Side-chain choices in a minibinder for a DUF4430 domain

The surface this binder covers is a patch of strands, loops and helical turns, with aromatic side chains set among polar ones. It belongs to a DUF4430 domain-containing protein from Faecalicoccus. Nothing here has been assayed: structures and effects on binding are all model predictions.

Target sequence: MKKLLMLCLSLCLIGCSATQKPESSSSDAVTLHITVINEVEGETLFDDDLTIEKGVSTLSDFLEEADSLEVVMEEGEYGKTILSICGVATEDWNKGPWWLFESDTNQACVEAGMCPAASELTIEDGDSFTFTYTDTF

Starting binder, 67 residues: NLKDKVQKELKYILSAQLPPPVQIKRIEKILKDVDDDDDDDDDELKDMIKILKNYYKYIKRKLEKNQ

A model of the two together, with the target as the first chain:
Amino acid sequence: MKKLLMLCLSLCLIGCSATQKPESSSSDAVTLHITVINEVEGETLFDDDLTIEKGVSTLSDFLEEADSLEVVMEEGEYGKTILSICGVATEDWNKGPWWLFESDTNQACVEAGMCPAASELTIEDGDSFTFTYTDTF
Amino acid sequence: NLKDKVQKELKYILSAQLPPPVQIKRIEKILKDVDDDDDDDDDELKDMIKILKNYYKYIKRKLEKNQ
Repeated sequence: MKKLLMLCLSLCLIGCSATQKPESSSSDAVTLHITVINEVEGETLFDDDLTIEKGVSTLSDFLEEADSLEVVMEEGEYGKTILSICGVATEDWNKGPWWLFESDTNQACVEAGMCPAASELTIEDGDSFTFTYTDTF
Repeated sequence: NLKDKVQKELKYILSAQLPPPVQIKRIEKILKDVDDDDDDDDDELKDMIKILKNYYKYIKRKLEKNQ
């Protein structure tokens, strides 16, 4: 009886060792609320949540993965500059209009009072960003 | 020449999104250089200076909001 119980308990524990090992890997996805405004034409081009499953950490990496926004960026000495969103581009940098962006939720943007460059900007799940195509400030 | 300097600075300022105090310092420097040169009749330069002055006011408003 003692020998059988110990053997059965060992076998049950090994069988019950197929007990679920919880996986906690769902934290890699990043969801941002993205608003895209063409202020020159008075149009909202996009206003929705976007989720990137690849574990991106900067705004520029997020934008590169967000195909639906059709973002074009120019690599420069100071990082990446947004040239186009949703097919709307800055045609003449001396005259604009230009793509500016801001966030009322992102820590770096809030602390600085202005967002840093997209390639320098660490994002968090649940952040909101507004991109505005404007020639007026 | 001054026009090329202003053009490069305008592009950098609008592209780099530097922190407001740094932006203010850079804009003030270039506007001082422009102020020392009264004789410029270049309309493109005048337009770029106007953009810089408007952006300067915008950045100052951002800094005030952050206070």

Every replacement is in the binder. Each variant is built on and compared with the baseline, the best design so far, which changes only where stated.

1. Q: Lys65, in helix 3, has no steady target contact. What does p.Lys65Leu do? A: The rank is essentially unchanged. Leucine makes no lasting contact either, so the lost charge seems unimportant.

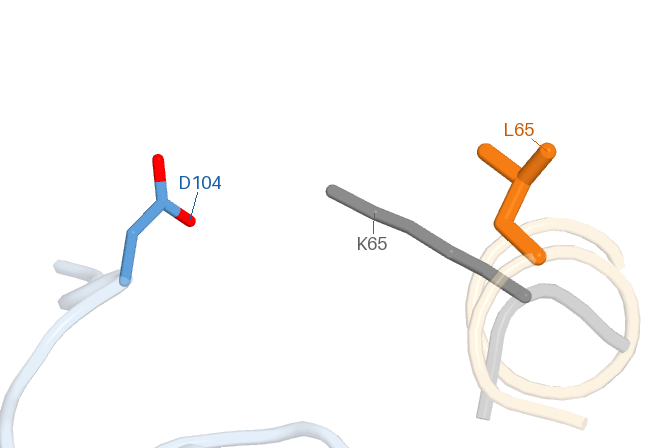
p.Lys65Leu near target Asp104, with the old side chain gray, the new one orange and target residues blue. These views use one predicted model apiece and draw its polar contacts as dashes; the text follows the consensus of the predictions, so the two can differ.

2. Q: Loop residue Leu18 grazes target Met114. How does p.Leu18Pro fare? A: It ranks far higher and becomes the baseline. Pro18 has no steady target contact, so contacts do not explain the gain. Proline restricts the backbone and may hold the loop in a useful shape.

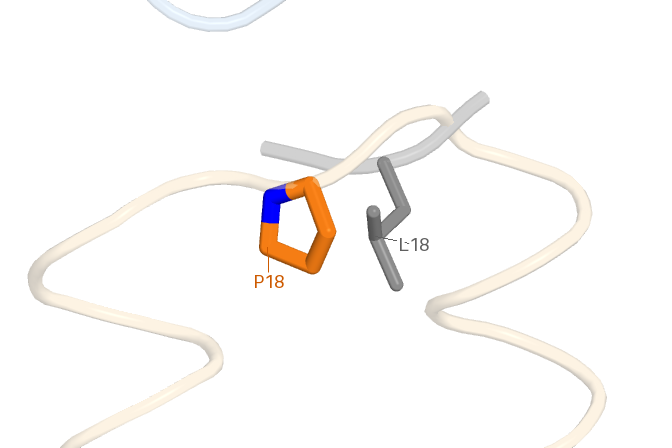
p.Leu18Pro, with no target residue near enough to draw.

3. Q: Gln7, in helix 1, rests against target Asn94. What follows from p.Gln7Asn? A: The variant ranks far lower, and the model cannot place it reliably. The shorter side chain may reach poorly, and asparagine is less suited to helices.

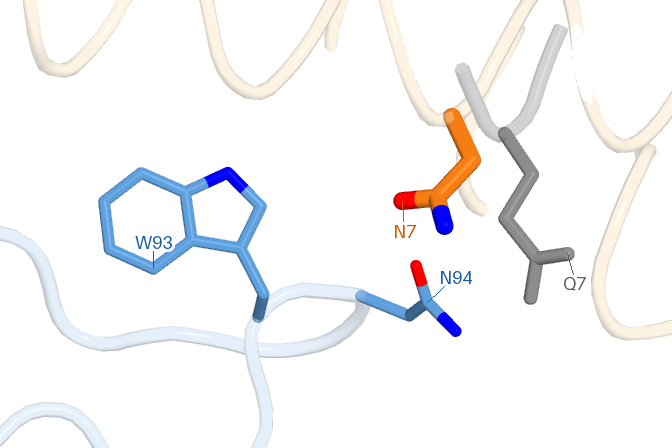
p.Gln7Asn with target Trp93 and Asn94.

4. Q: Leu10, in helix 1, lies against target Asn94, while Arg61, in helix 3, hydrogen-bonds to the backbone of target Phe137. What about p.Leu10Pro/p.Arg61Gln? A: The pair ranks far lower, with no trustworthy binding arrangement. A disrupted helix or a lost hydrogen bond could be responsible; this variant cannot separate them.

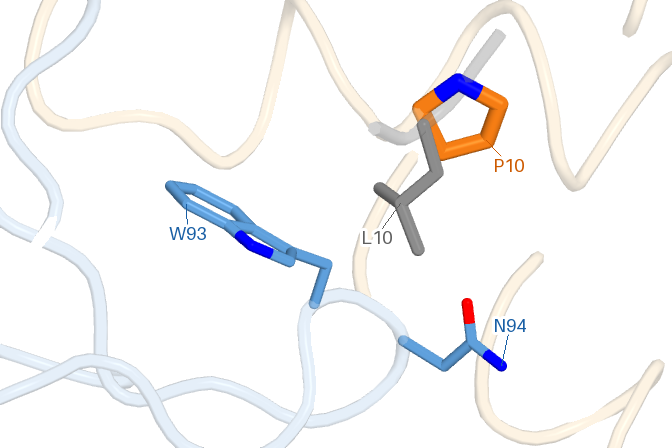
p.Leu10Pro near target Trp93 and Asn94, with the variant overlaid on the baseline's pose.

5. Q: What does p.Leu10Pro do alone, at that same contact with target Asn94? A: It too ranks far lower and cannot be placed with confidence. Proline lacks the backbone NH that a helix needs and probably distorts helix 1. This suffices for the previous drop, leaving the effect of p.Arg61Gln unknown.

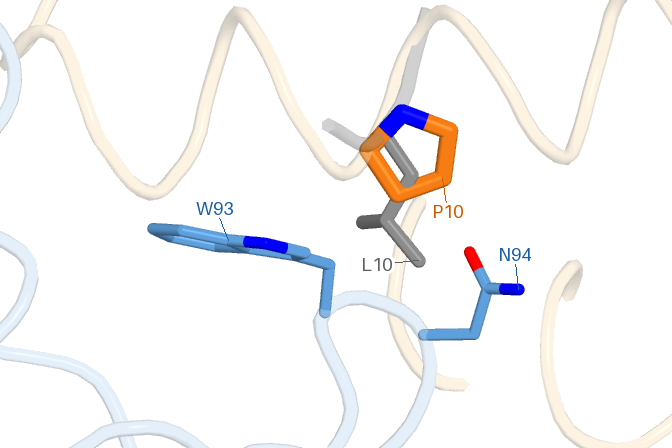
p.Leu10Pro with target Trp93 and Asn94.

6. Q: Where Gln7 meets target Asn94, how does p.Gln7His compare? A: It ranks lower. His7 keeps that contact and adds a hydrogen bond to Asn94, so contacts do not account for the decline. Glutamine's flexible reach may fit better than either asparagine or a rigid ring.

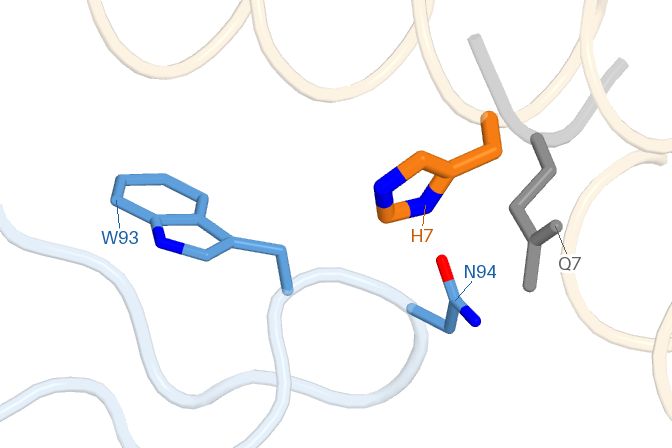
p.Gln7His with target Trp93 and Asn94.

7. Q: Lys11, in helix 1, leans on target Trp93, and Asn54, in helix 3, brushes target Phe137. What comes of p.Lys11His/p.Asn54Arg? A: The pair ranks higher and is carried forward. His11 stays against Trp93, while Arg54 lies on Phe137 and hydrogen-bonds to the backbone of target Asp135. Binder Ala16 and Tyr58 gain contacts with target Tyr78 and Leu100, respectively, and binder Leu14 leaves Phe137. Arginine's reach may help, but neither replacement is tested alone.

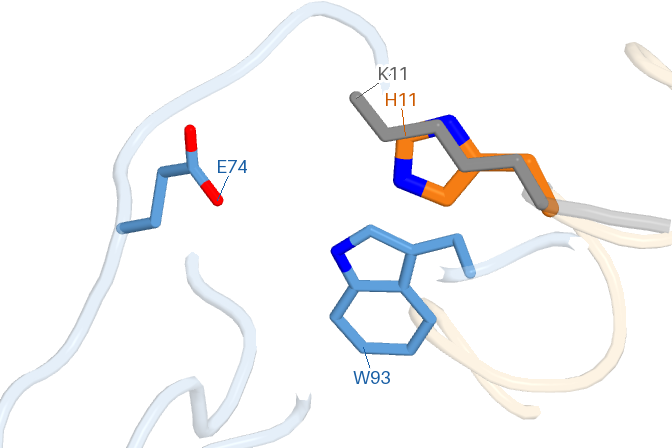
p.Lys11His with target Glu74 and Trp93.

8. Q: Ala16, at the end of helix 1, touches target Tyr78. How does p.Ala16Tyr fare? A: Ranking far higher, it becomes the baseline. Tyr16 spreads across target Tyr78, Gly79, Thr81 and Ala117, probably covering surface that a methyl group leaves open. Binder Pro20 gains contact with target Ala112, although binder Gln17 and Tyr58 lose target Phe101 and Leu100, respectively.

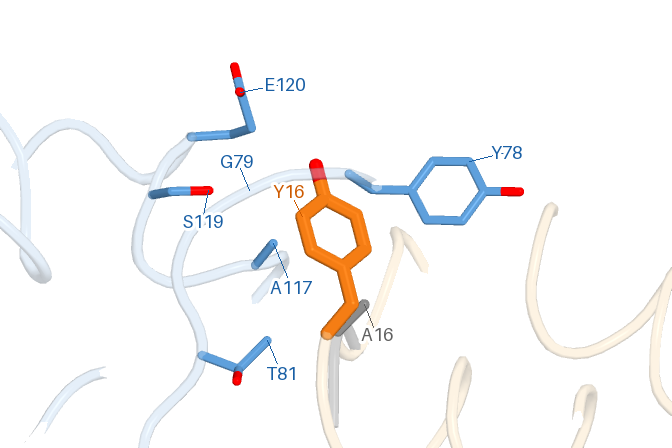
p.Ala16Tyr with target Tyr78, Gly79, Thr81, Ala117, Ser119 and Glu120.

9. Q: Ser15, in helix 1, sits against target Thr81 and Trp93. What does p.Ser15Gly do? A: The rank holds about level. Glycine only skims those residues, and binder Tyr16 loses Thr81, while binder Leu14 regains target Phe137. The serine side chain appears dispensable.

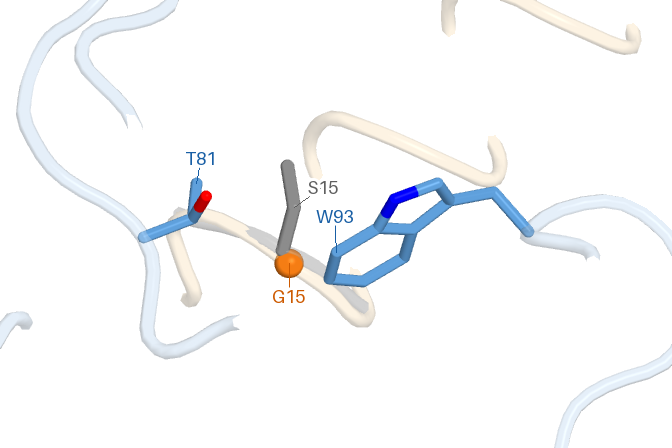
p.Ser15Gly with target Thr81 and Trp93.

10. Q: Ile24, in helix 2, makes no lasting target contact. What about p.Ile24Leu? A: Little changes in rank. Leucine also stays off the target, and its similar size and hydrophobicity probably preserve the local structure.

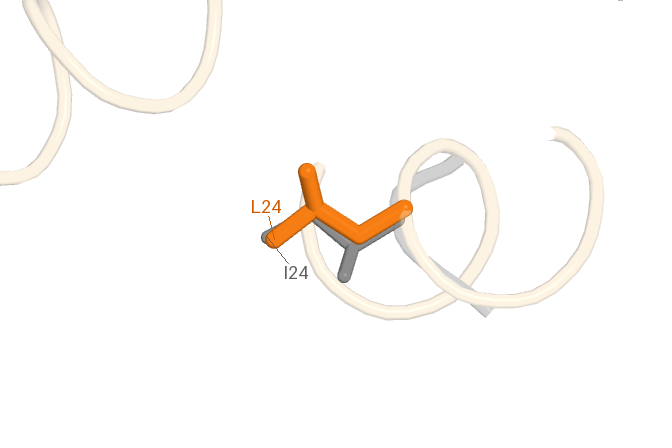
p.Ile24Leu, with no target residue within drawing range.

11. Q: Tyr16 covers target Tyr78, Gly79, Thr81 and Ala117. What follows from p.Tyr16Gly? A: The design ranks far lower. Gly16 holds no steady contact, binder Gln17 loses its hydrogen bonds to the backbones of target Trp99 and Ala117, and binder Tyr55 leaves target Leu100. The ring seems to anchor its neighborhood, and glycine may also loosen the helix end.

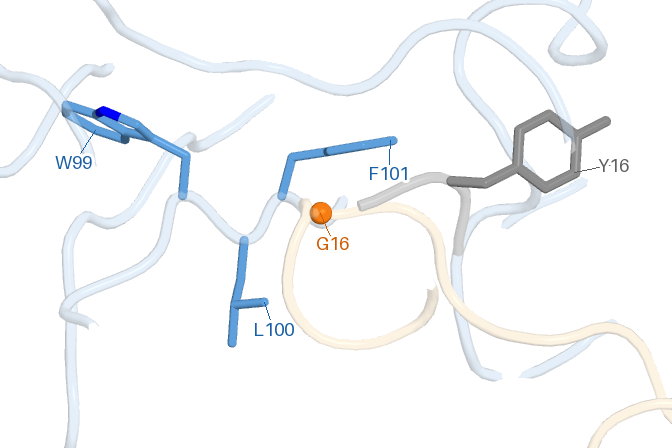
p.Tyr16Gly near target Trp99, Leu100 and Phe101, with the old binder overlaid on the new pose.

12. Q: Glu44, in helix 3, hydrogen-bonds to target Asn94. How does p.Glu44Gln compare? A: The two rank about equally. Gln44 only grazes Asn94, suggesting that this bond contributes little to predicted binding.

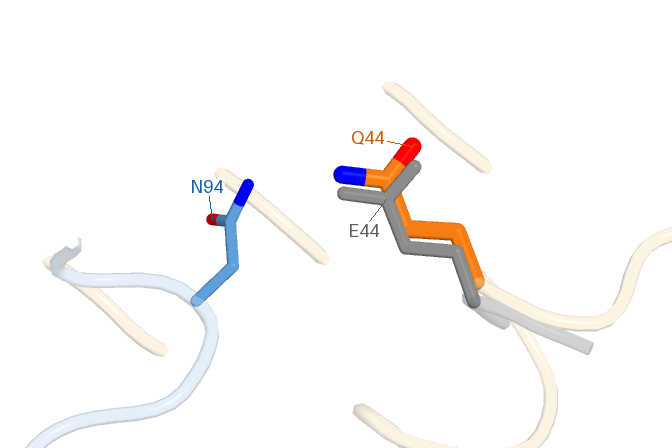
p.Glu44Gln with target Asn94.

13. Q: Lys62, in helix 3, forms a salt bridge with target Glu102 and rests on target Met114. What does p.Lys62Arg do? A: There is no real shift in rank. Arginine retains both interactions, so either long, positive side chain seems to serve.

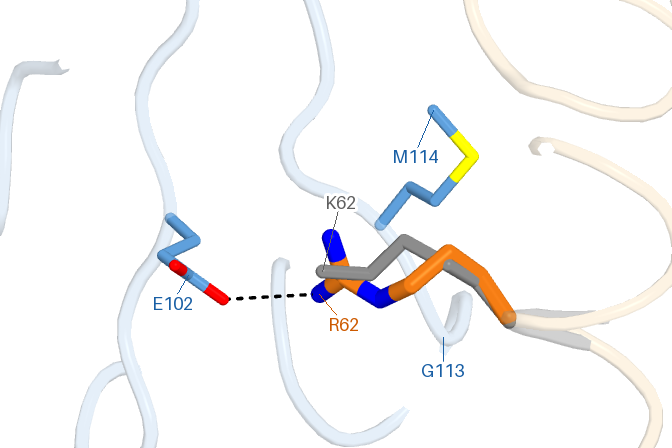
p.Lys62Arg with target Glu102, Gly113 and Met114.

14. Q: Loop residue Pro19 makes glancing contact with target Pro116. What comes of p.Pro19Tyr? A: It ranks about level. Tyr19 settles against target Ala112, and binder Tyr16 gains a hydrogen bond to target Glu120. These gains may be minor, or offset by a looser loop.

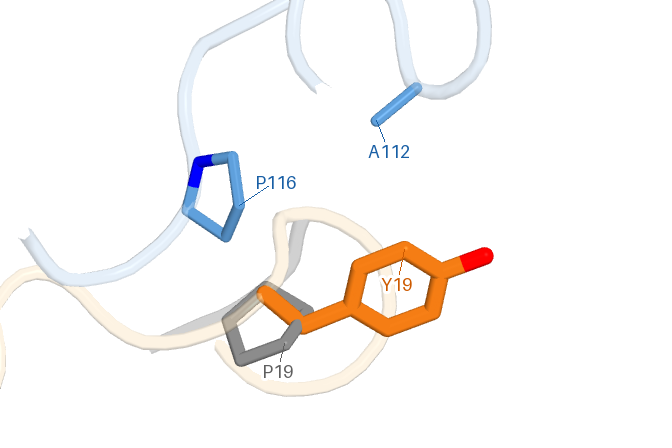
p.Pro19Tyr with target Ala112 and Pro116.

15. Q: In helix 1, Tyr12 lies on target Tyr78, and Ser15 on target Thr81 and Trp93. How does p.Tyr12Ile/p.Ser15Gly fare? A: The rank stays much the same. Ile12 keeps the Tyr78 contact, while Gly15 barely reaches its partners. Binder Arg26 gains a hydrogen bond to Tyr78, binder Gln7 loses one to target Asn94, and binder Tyr16 leaves Thr81. In this pairing, position 12 apparently needs no ring.

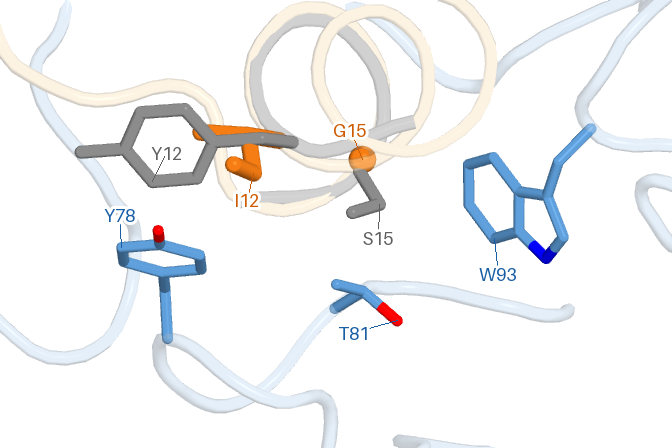
p.Tyr12Ile/p.Ser15Gly with target Tyr78, Thr81 and Trp93.

16. Q: Gln23, in helix 2, has no steady target partner. What about p.Gln23Ser? A: The ranking hardly moves, and serine finds no partner either. Binder Leu14 and Tyr58 gain contacts while binder Pro20 and Tyr55 lose some, shifts that may cancel out.

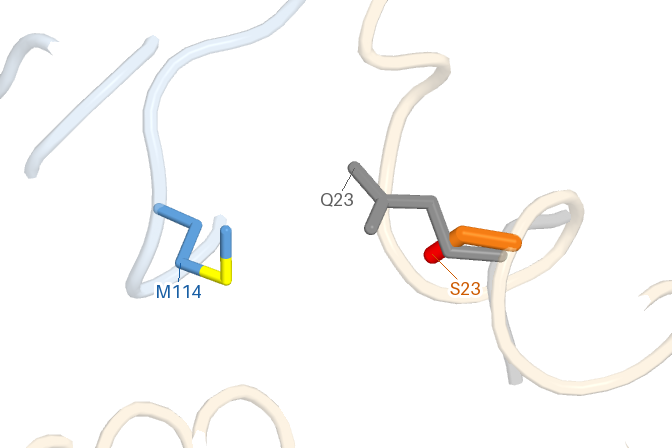
p.Gln23Ser near target Met114.

17. Q: With Tyr16 lying across target Tyr78, Gly79, Thr81 and Ala117, what does p.Tyr16Glu do? A: It ranks far lower. Glu16 touches target Gly76, Glu77 and Thr81 and hydrogen-bonds to the backbones of Glu77 and Tyr78, but its charge sits close to that of Glu77. Repulsion and lost aromatic packing probably outweigh the new bonds.

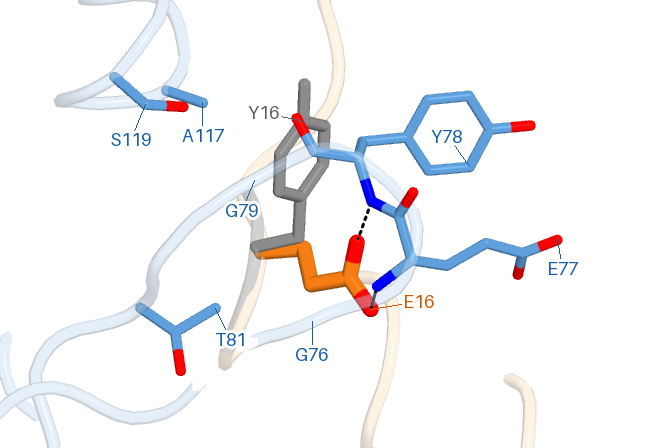
p.Tyr16Glu with target Gly76, Glu77, Tyr78, Gly79, Thr81 and Ala117.

18. Q: Tyr58, in helix 3, lies against target Phe137. How does p.Tyr58Asn compare? A: This variant ranks far lower. Asn58 makes no lasting contact, binder Lys62 loses target Glu102 and Met114, and binder Tyr55 loses target Leu100, though binder Gln17 regains target Phe101. The aromatic contact likely helps seat helix 3.

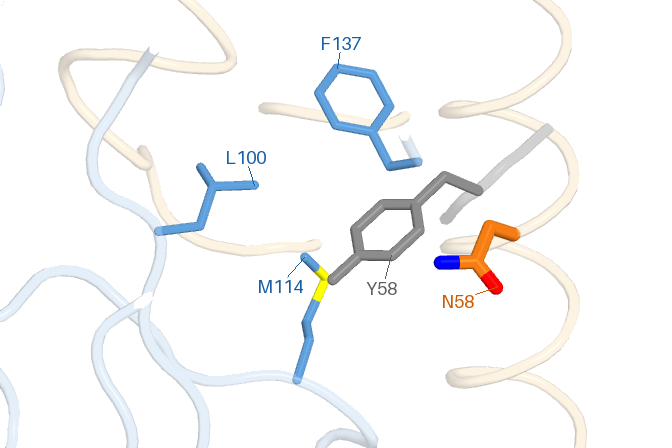
p.Tyr58Asn with target Leu100, Met114 and Phe137.

19. Q: Tyr12 rests on target Tyr78, and Leu63, in helix 3, on target Gly113. What follows from p.Tyr12Leu/p.Leu63Met? A: Together they rank far lower. Leu12 still meets Tyr78, while Met63 only brushes target Ala112. Binder Ile51 gains target Lys95, but binder Leu10, Tyr16 and Gln17 lose their hold on target Asn94, Thr81 and Trp99, respectively. The binder may have shifted, and neither replacement can be singled out.

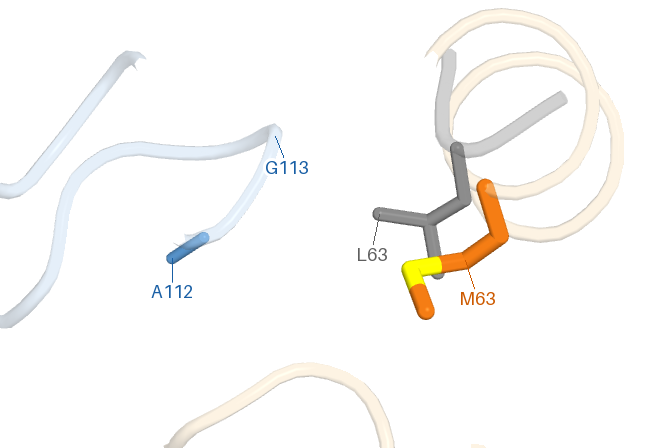
p.Leu63Met with target Ala112 and Gly113.

The best design is variant 8, carrying p.Lys11His/p.Leu18Pro/p.Ala16Tyr/p.Asn54Arg. It ranks far higher than the start, and its interface is predicted with confidence.

Final sequence: NLKDKVQKELHYILSYQPPPPVQIKRIEKILKDVDDDDDDDDDELKDMIKILKRYYKYIKRKLEKNQ

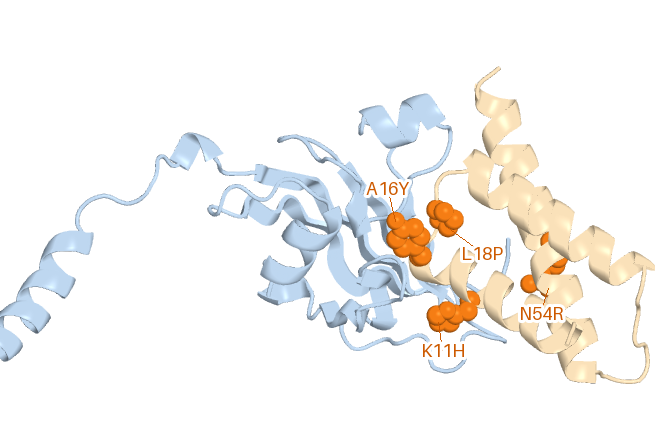
The final complex, with the target pale blue, the binder pale orange and side chains that differ from the start as orange spheres.

For this target, the predictions favor two aromatic anchors on the binder: Tyr16 across target Tyr78, Gly79, Thr81 and Ala117, and Tyr58 against target Phe137. They also favor proline at loop position 18, beside Gln17 and its bonds to the target backbone, and an intact helix 1 presenting Gln7 and Leu10 to target Asn94. His11 on target Trp93 and Arg54 at target Asp135 and Phe137 are favored as a pair. Binder position 62 accepts lysine or arginine opposite target Glu102. Binder Leu14, Ile51, Tyr55 and Ile59 line target Trp98, Leu100, Phe137 and Met114, but are never varied.

Binder positions 15, 19, 23, 24, 44 and 65 tolerate the replacements tried. The predictions argue against proline at 10, asparagine or histidine at 7, glycine or glutamate at 16, asparagine at 58, and Leu12 combined with Met63. An added hydrogen bond is no guarantee of better predicted binding, especially when it costs aromatic packing or brings like charges together.